User: The target is the bacterial 3-hydroxyacyl-[acyl-carrier-protein] dehydratase FabZ.

Target sequence: MDVNDIKKLIPHRYPFLFVDRVVELEPGKRIKAIKNLSANEEFFQGHFPQKPIMPGVLMIEALAQSACILSKMSPGFEPEEGREYFLVGTTDVKWRRQVVPGDTLVLETQLVKKKRQLLIIQGTATVNGELAASAIINAAEVEV

Starting nanobody, numbered sequentially: EVQLVESGGGLVQAGGSLRLSCVASGISLSNKQMAWYRQPPGNERDWVATIHVDVGTIADSVKGRFTVSRDNAKNTLYLQMNSLEPEDTATYYCWDDSKKIWGQGTLVTVSS

Predicted structure:
């Protein structure tokens, strides 16, 4: 699943699209995706001018975008018509290493459970097999 | 009244092909998440394929043999089934994820 397919599934666009490719997807279970970090990422201008480091919160956003792709391809997990998933919380957030230009961020999320209109997802972001971030992500269906 | 109606099932020899159709009425299928399931005789329903917009995923057991697509102008979902095996014998159902509704099903029988 390339970026052209991803852009059909989620509304996110440059400079706030953080998934380049989906490499594995098991509907209703899990997704594995990647984000390549280049020196040209818009957020490196401000974070930080003297030392480019991916903001830790954007790793969590990347995991959330991966989970959104998974839900769009998972029967029983898409929001009802007229509703969207909104991020309503995160728990057990950990950051274990910096992510810098030249890194490939591997994004793995799995559906833990869905209860009515609440979706609970567990996610990890790694670089070369080394943990960079992990979180539990809560999303709720909201009428729009 | 919202309805999904499957068609295109029947008896086919192993190695043959069938194309299943799911025609919707009372709702638009455009850009929605739709899925195909199958229920082999005496077994539970198994997921076969999902399509959202024109992005499809296929179950590993039928990957490379089955393809999911839709025609928005005809309000129709398709399942193209190639290289059919006796294990593909089942009743095939389409599923509209947003409305949480099933079609009535179409029987596919693959003979050796």
């Amino acid at each position: 699943m390339d970026v052209n397919d991803i852009k059909k599934l989620i509304p996110h666009r440059y400079p706030f699209l953080f998934v380049d490719r989906v490499v594995e997807l098991e509907p209703g279970k899990r997704i594995k995706a990647i984000k390549n970090l280049s020196a040209n990422e818009e957020f490196f201008q401000g974070h930080f001018p003297q030392k480019p480091i991916m903001p830790g919160v954007l790793m969590i956003e990347a995991l959330a975008q991966s989970a959104c792709i998974l839900s769009k391809m998972s029967p029983g997990f898409e929001p009802e018509e007229g509703r969207e998933y909104f991020l309503v919380g995160t728990t057990d957030v950990k950051w274990r290493r910096q992510v810098v230009p030249g890194d490939t961020l591997v994004l793995e999320t799995q559906l833990v459970k869905k209860k009515r209109q609440l979706l609970i997802i567990q996610g990890t972001a790694t670089v070369n097999g080394e943990l960079a971030a992990s979180a539990i992500i809560n999303a709720a269906e909201v009428e729009v | 009244e919202v309805q999904l109606v499957e068609s295109g099932g029947g008896l086919v020899q192993a190695g043959g092909s069938l194309r299943l159709s799911c025609v919707a009425s009372g709702i638009s299928l455009s850009n929605k998440q739709m899925a195909w399931y199958r229920q082999p005789p005496g077994n539970e329903r198994d997921w076969v394929a999902t399509i959202h917009v024109d992005v499809g995923t296929i179950a590993d057991s039928v990957k490379g043999r089955f393809t999911v697509s839709r025609d928005n102008a005809k309000n129709t979902l398709y399942l193209q089934m190639n290289s059919l095996e006796p294990e593909d014998t089942a009743t095939y159902y389409c599923w509209d994820d947003s409305k949480k509704i099933w079609g009535q099903g179409t029987l596919v029988t693959v003979s050796s």

Model: All structures and binding effects here are computed, and none of these binders has been made or measured.

User: What happens with D54E and V55D, in the nanobody's CDR2?

Model: Computed binding goes down sharply. In the starting design, Asp54 forms a salt bridge with the target's Lys8, while Val55 nestles among target residues Met1, Asp5, Lys8, Leu9 and Met73. The variant has no reliable pose. A carboxylate among greasy side chains and beside Asp5 is plausibly costly, though the longer Glu54 could also contribute.

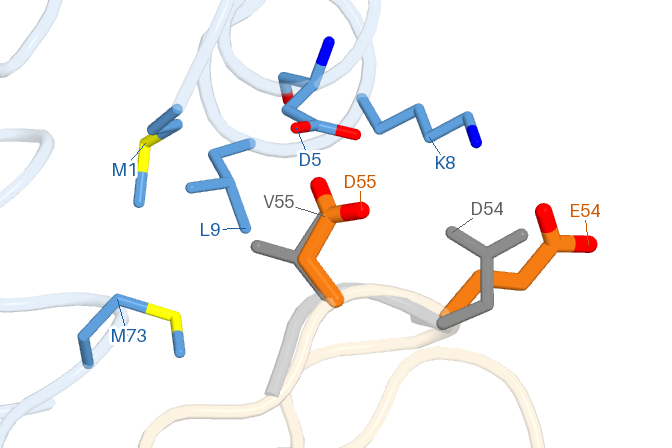
D54E and V55D laid onto the earlier pose near Met1, Asp5, Lys8, Leu9 and Met73, with old side chains gray, new ones orange and target residues blue. Throughout, dashed lines are the polar contacts of just the one model drawn; a bond that most other predictions lack is treated as absent in the text.

User: How about T50A with T57S, also in CDR2?

Model: The pair is disfavored by the calculation. Thr50 rests against the target's Met73, and Thr57 grazes Leu25, Pro27 and Met73. Both substitutions trim side chains facing a hydrophobic surface, which may weaken packing, but the variant's placement is too uncertain to confirm that.

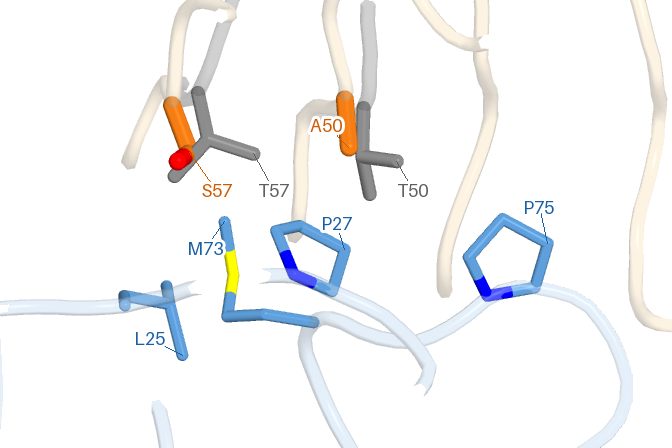
T50A and T57S beside the target's Leu25, Pro27, Met73 and Pro75.

User: And D54Y together with S98H in CDR3?

Model: That is a large predicted loss, with no dependable binding geometry. Tyrosine removes the charge that pairs with the target's Lys8, whereas Ser98 only brushes the target's Glu81. The lost salt bridge is the likelier cause, although the two effects cannot be separated.

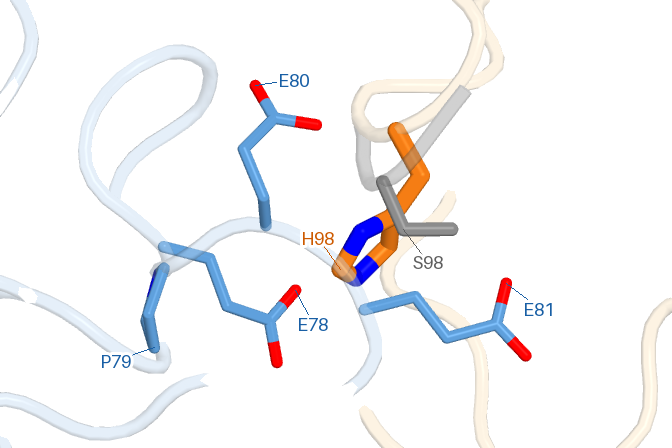
S98H near the target's Glu78, Pro79, Glu80 and Glu81.

User: What does D97M do in CDR3?

Model: It makes a poorer predicted binder. Asp97 lies against the target's Pro75 and hydrogen-bonds to the Gly76 backbone, but sits near the like-charged Glu78. Methionine would remove that repulsion, yet its long nonpolar side chain may fit badly against this loop. Its own contacts cannot be modelled with confidence.

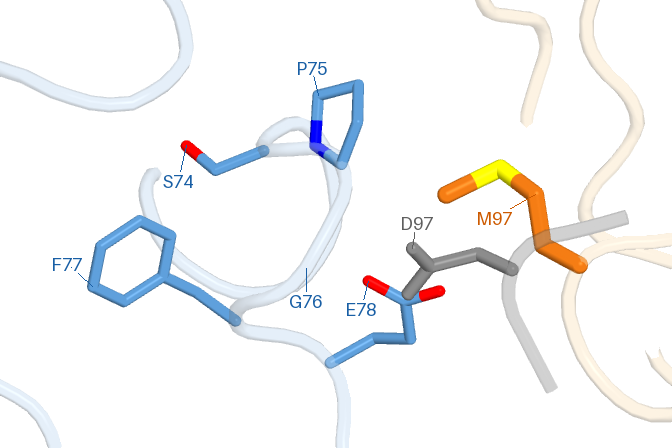
D97M by the target loop from Ser74 to Glu78.

User: What about D97G at the same position?

Model: Computed binding is essentially unchanged. Gly97 gives up the Pro75 and Gly76 contacts and only skims Glu78. The nanobody's His52 loses its hydrogen bond to the target's Lys72 backbone, while Gln33 in CDR1 gains bonds involving Ser74, Gly76 and Glu78. These shifts may cancel. Since the aspartate is dispensable, methionine's problem was perhaps its bulk. The starting sequence remains the working design.

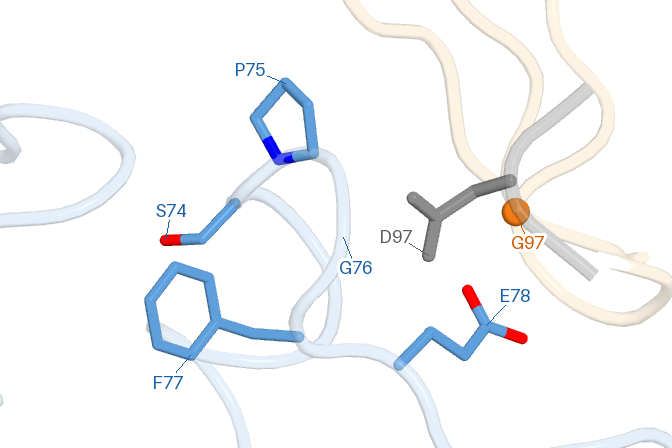
D97G near the target's Pro75, Gly76 and Glu78.

User: How do H52R and V55N fare in CDR2?

Model: The variant ranks far lower and finds no convincing pose. His52 fits against the target's Leu9, Lys72 and Glu78, hydrogen-bonding to Glu78 and the Lys72 backbone. Arginine may be too long to reproduce this, and asparagine puts a polar amide into Val55's largely hydrophobic niche. Either could be responsible.

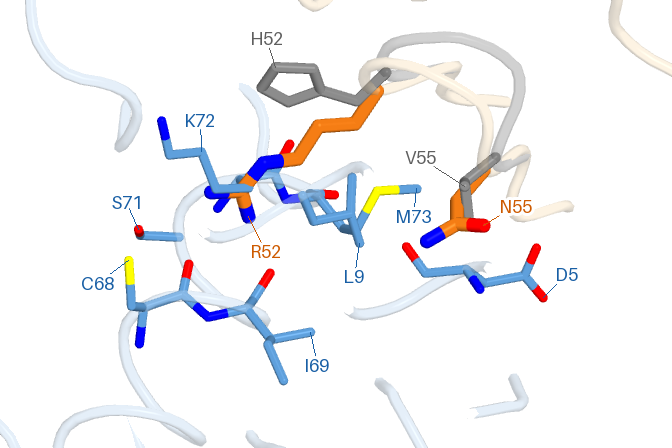
H52R and V55N overlaid on the earlier pose, near the target's Asp5, Leu9, Lys72 and Met73.

User: What does D54F do alone?

Model: It is strongly disfavored by the calculation. Phenylalanine cannot replace Asp54's salt bridge to the target's Lys8, and the complex is no longer confidently placed. This substitution isolates the position, suggesting that a large nonpolar ring suits that lysine much less than a small acid does.

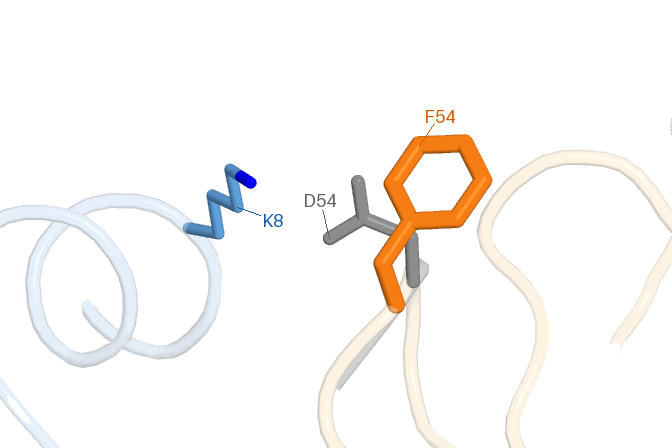
D54F beside the target's Lys8.

User: What comes of G56T and T57V in CDR2?

Model: A large predicted gain, and this becomes the working design. Thr57 only grazed the target's Leu25, Pro27 and Met73, but Val57 settles against them. Exchanging a hydroxyl for a methyl plausibly suits that hydrophobic patch. Thr56, like the glycine before it, hardly reaches Met73, and Gln33 gains a hydrogen bond to the target's Ser74 backbone. The contacts point toward Val57, but Thr56 might help by stiffening the loop, so the credit belongs to the pair.

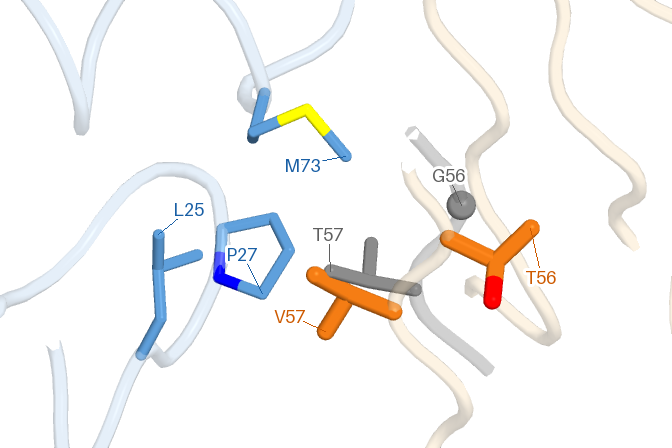
G56T and T57V against the target's Leu25, Pro27 and Met73.

User: On that background, what about D54F with K99Y in CDR3?

Model: Computed binding falls steeply, and the pose becomes uncertain. Both substitutions remove salt bridges, Asp54's with the target's Lys8 and Lys99's with its Glu81. D54F was already damaging alone, so this says little about Tyr99.

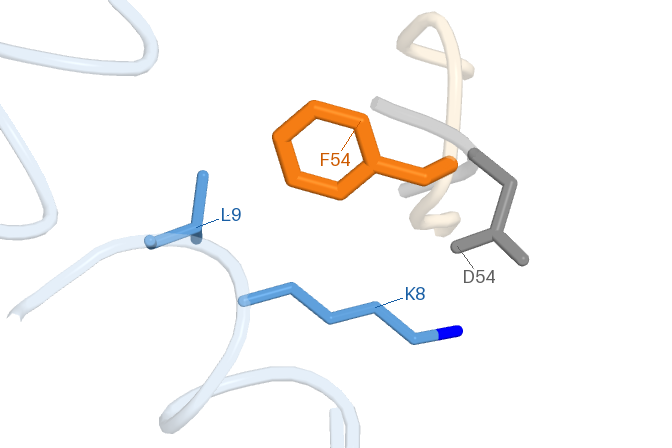
D54F near the target's Lys8 and Leu9.

User: And Q33E in CDR1 with V55T in CDR2?

Model: This is a much poorer predicted binder, with no trustworthy pose. Gln33 touches the target's Met73 and hydrogen-bonds to Glu78 and the backbones of Lys72 and Ser74. Glutamate loses the amide donor and brings negative charge toward Glu78. Threonine keeps Val55's shape but adds a hydroxyl near Met1, Leu9 and Met73. Both changes could plausibly hurt.

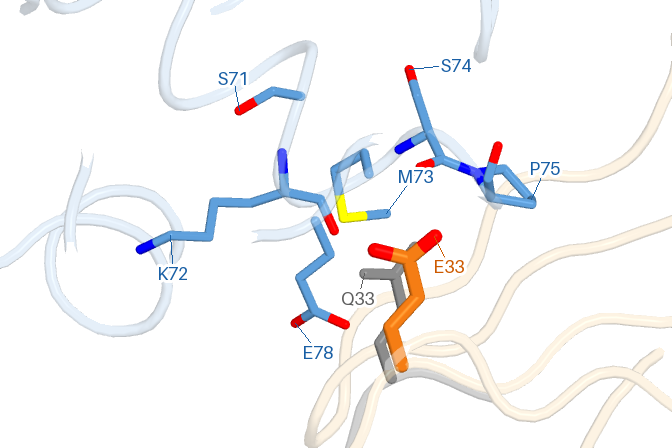
Q33E among the target's Lys72, Met73, Ser74 and Glu78.

User: What is the effect of T50Y?

Model: It ranks much lower. Thr50 contacts the target's Met73, while Tyr50 reaches Pro27 and Pro75 as well. The wider contact does not explain the loss. The ring may be too bulky to sit there comfortably, and touching more of the target need not mean a better fit.

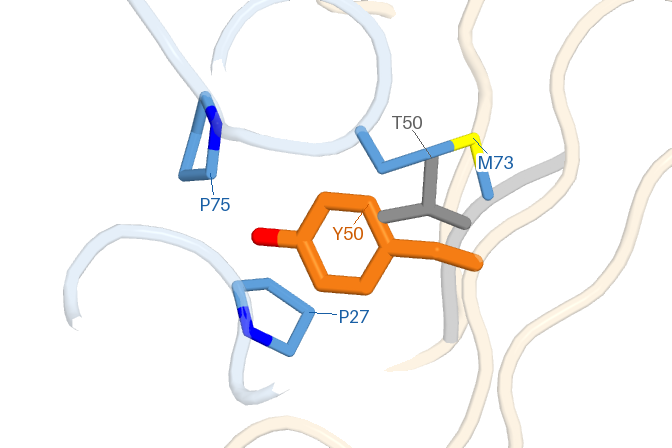
T50Y with the target's Pro27, Met73 and Pro75.

User: How does Q33L compare?

Model: It is favored by the calculation and joins Thr56 and Val57 in the working design. Leucine gives up glutamine's hydrogen bonds to the target's Lys72, Ser74 and Glu78, and instead lies against Met73, Pro75 and Glu78. Nonpolar contact with the methionine and proline apparently more than repays those bonds, which polar groups form only by giving up bonds to water.

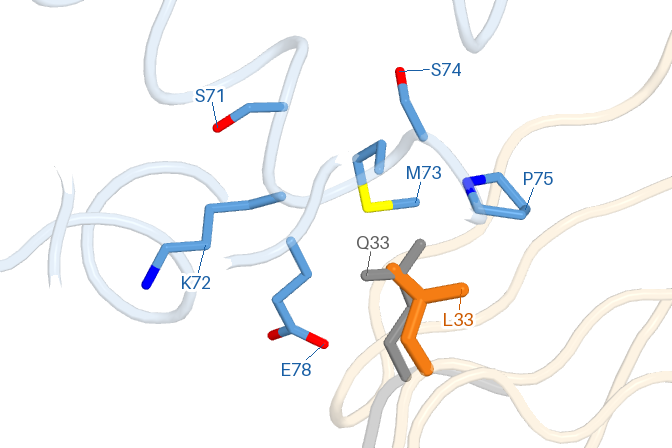
Q33L near the target's Met73, Pro75 and Glu78.

User: What happens with V57I?

Model: The ranking hardly moves. In the current model Val57 contacts the target's Leu25 and Met73, and isoleucine extends to Pro27 too. The patch seems to accept either branched hydrophobic residue without rewarding the extra carbon. Val57 stays.

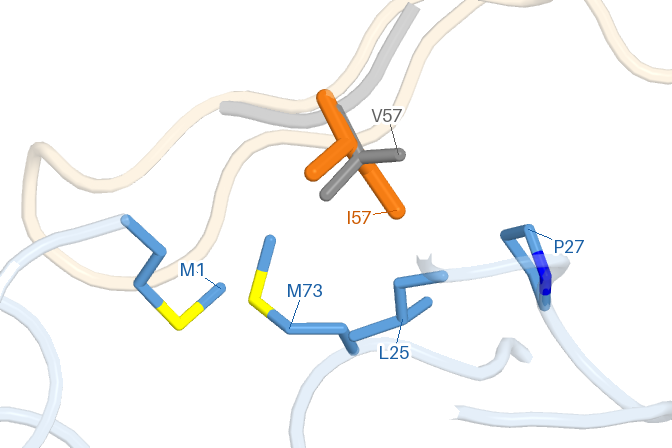
V57I beside the target's Leu25, Pro27 and Met73.

User: What about L33V with D54N?

Model: Together they bring a large predicted loss. The shorter Val33 keeps contact with the target's Glu78 but no longer reaches Met73 or Pro75. Asn54 still touches Lys8, with a neutral hydrogen bond replacing the salt bridge. The nanobody's Val53 also loses Lys8, while Thr50 picks up Pro75. Reduced hydrophobic coverage and lost charge pairing may both matter.

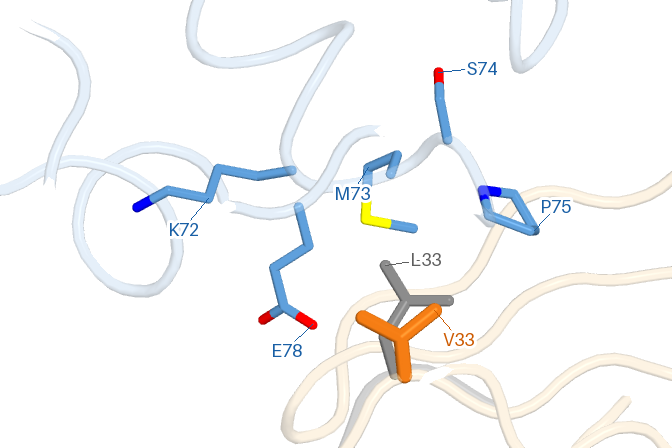
L33V near the target's Met73, Pro75 and Glu78.

User: And L33K with T56V?

Model: Predicted binding stays about level, so the working design is kept. Lys33 trades leucine's Met73 and Pro75 contacts for a salt bridge with the target's Glu78, contact with Lys72, and hydrogen bonds to the Ser71 and Ser74 backbones. Val56 remains at the fringe of Met73. The nanobody's Thr50 and Asp97 gain hydrogen bonds to the target backbone, while His52 loses its bond to Glu78. Position 33 seems to allow a charged alternative, at least alongside Val56.

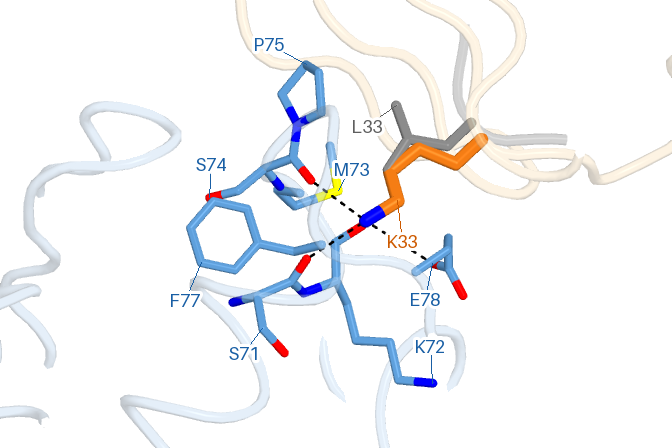
L33K among the target's Ser71, Lys72, Ser74 and Glu78.

User: What does K100T do in CDR3?

Model: Computed binding goes down. Lys100 makes only glancing contact with the target's Gly76, and Thr100 makes no lasting contact at all. Leu33 also loses its hold on the target's Pro75. So slight a direct contact hardly explains the result, and the effect may be indirect, through loop positioning or charge.

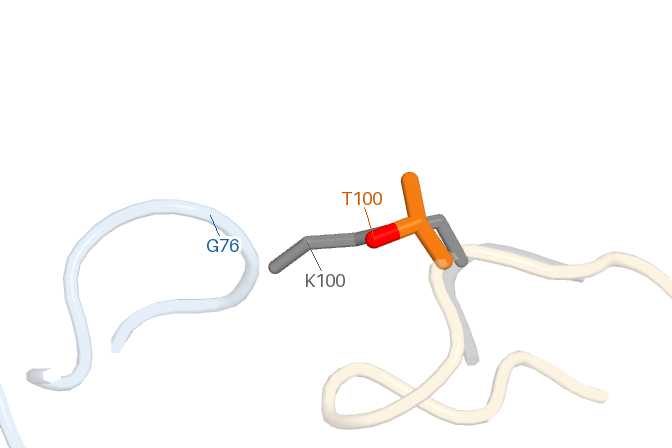
K100T near the target's Gly76.

User: How do D54S and V55I fare?

Model: The variant ranks lower. Ser54 hydrogen-bonds to the target's Lys8 but loses the salt bridge and the packing there. Ile55 retains Met1, Asp5, Leu9 and Met73 while losing Lys8. The weakened grip on that lysine may outweigh any relief from removing an acid near Asp5, though neither substitution is isolated.

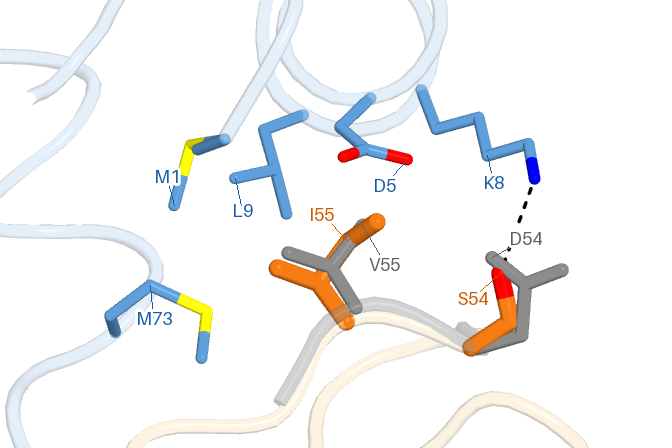
D54S and V55I by the target's Met1, Asp5, Lys8, Leu9 and Met73.

User: What about H52Y?

Model: The calculation disfavors it heavily. Tyrosine keeps histidine's contacts with the target's Leu9, Lys72 and Met73, but loses the hydrogen bonds to Glu78 and the Lys72 backbone. Val53 also parts from Lys8, and Val57 from Met73. The larger ring probably cannot match histidine's bonding geometry and unsettles the rest of CDR2.

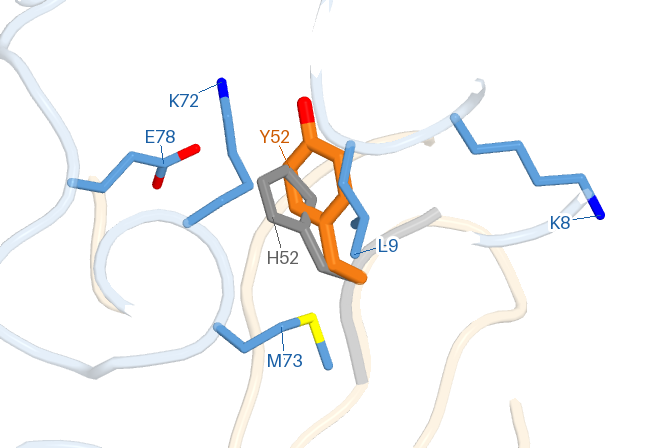
H52Y among the target's Leu9, Lys72, Met73 and Glu78.

User: Which design is best overall, and what does this target want from a binder?

Model: The best carries Q33L, G56T and T57V. It is a much better predicted binder than the start, with a moderately confident interface.

Final sequence: EVQLVESGGGLVQAGGSLRLSCVASGISLSNKLMAWYRQPPGNERDWVATIHVDVTVIADSVKGRFTVSRDNAKNTLYLQMNSLEPEDTATYYCWDDSKKIWGQGTLVTVSS

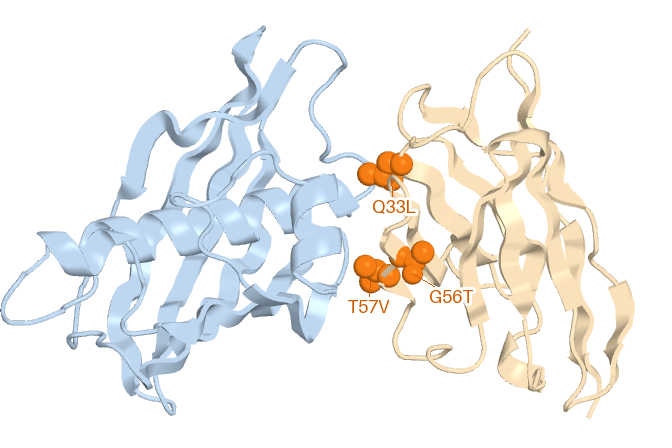
The whole final complex, with the target pale blue, the nanobody pale orange and side chains that differ from the start as orange spheres.

The predictions favor medium-sized hydrophobic side chains around the target's Met73. Leucine at binder position 33 covers Met73 and Pro75, while valine or isoleucine at 57, modelled alongside Thr56, meets Leu25 and Met73. Val55 fills the niche by Met1 and Leu9, and Thr50 fits against Met73. Framework Trp47 and CDR3 Trp95 touch the target's Pro27 and Pro75, though neither was varied.

They also favor keeping particular polar partners: His52 for Glu78 and the Lys72 backbone, and Asp54 for Lys8. Lys100 is preferred to threonine despite its slight contact. There is some latitude at 97, where glycine matches aspartate, and at 33, where lysine paired with Val56 matches leucine.

The clearest things to avoid are tyrosine at 50 or 52, phenylalanine at 54 and methionine at 97. Polar residues at 55, and glutamate or valine at 33, also appear only in poorer predicted binders, though always alongside another substitution. Overall, the calculation favors snug hydrophobic packing that leaves the His52 and Asp54 interactions intact.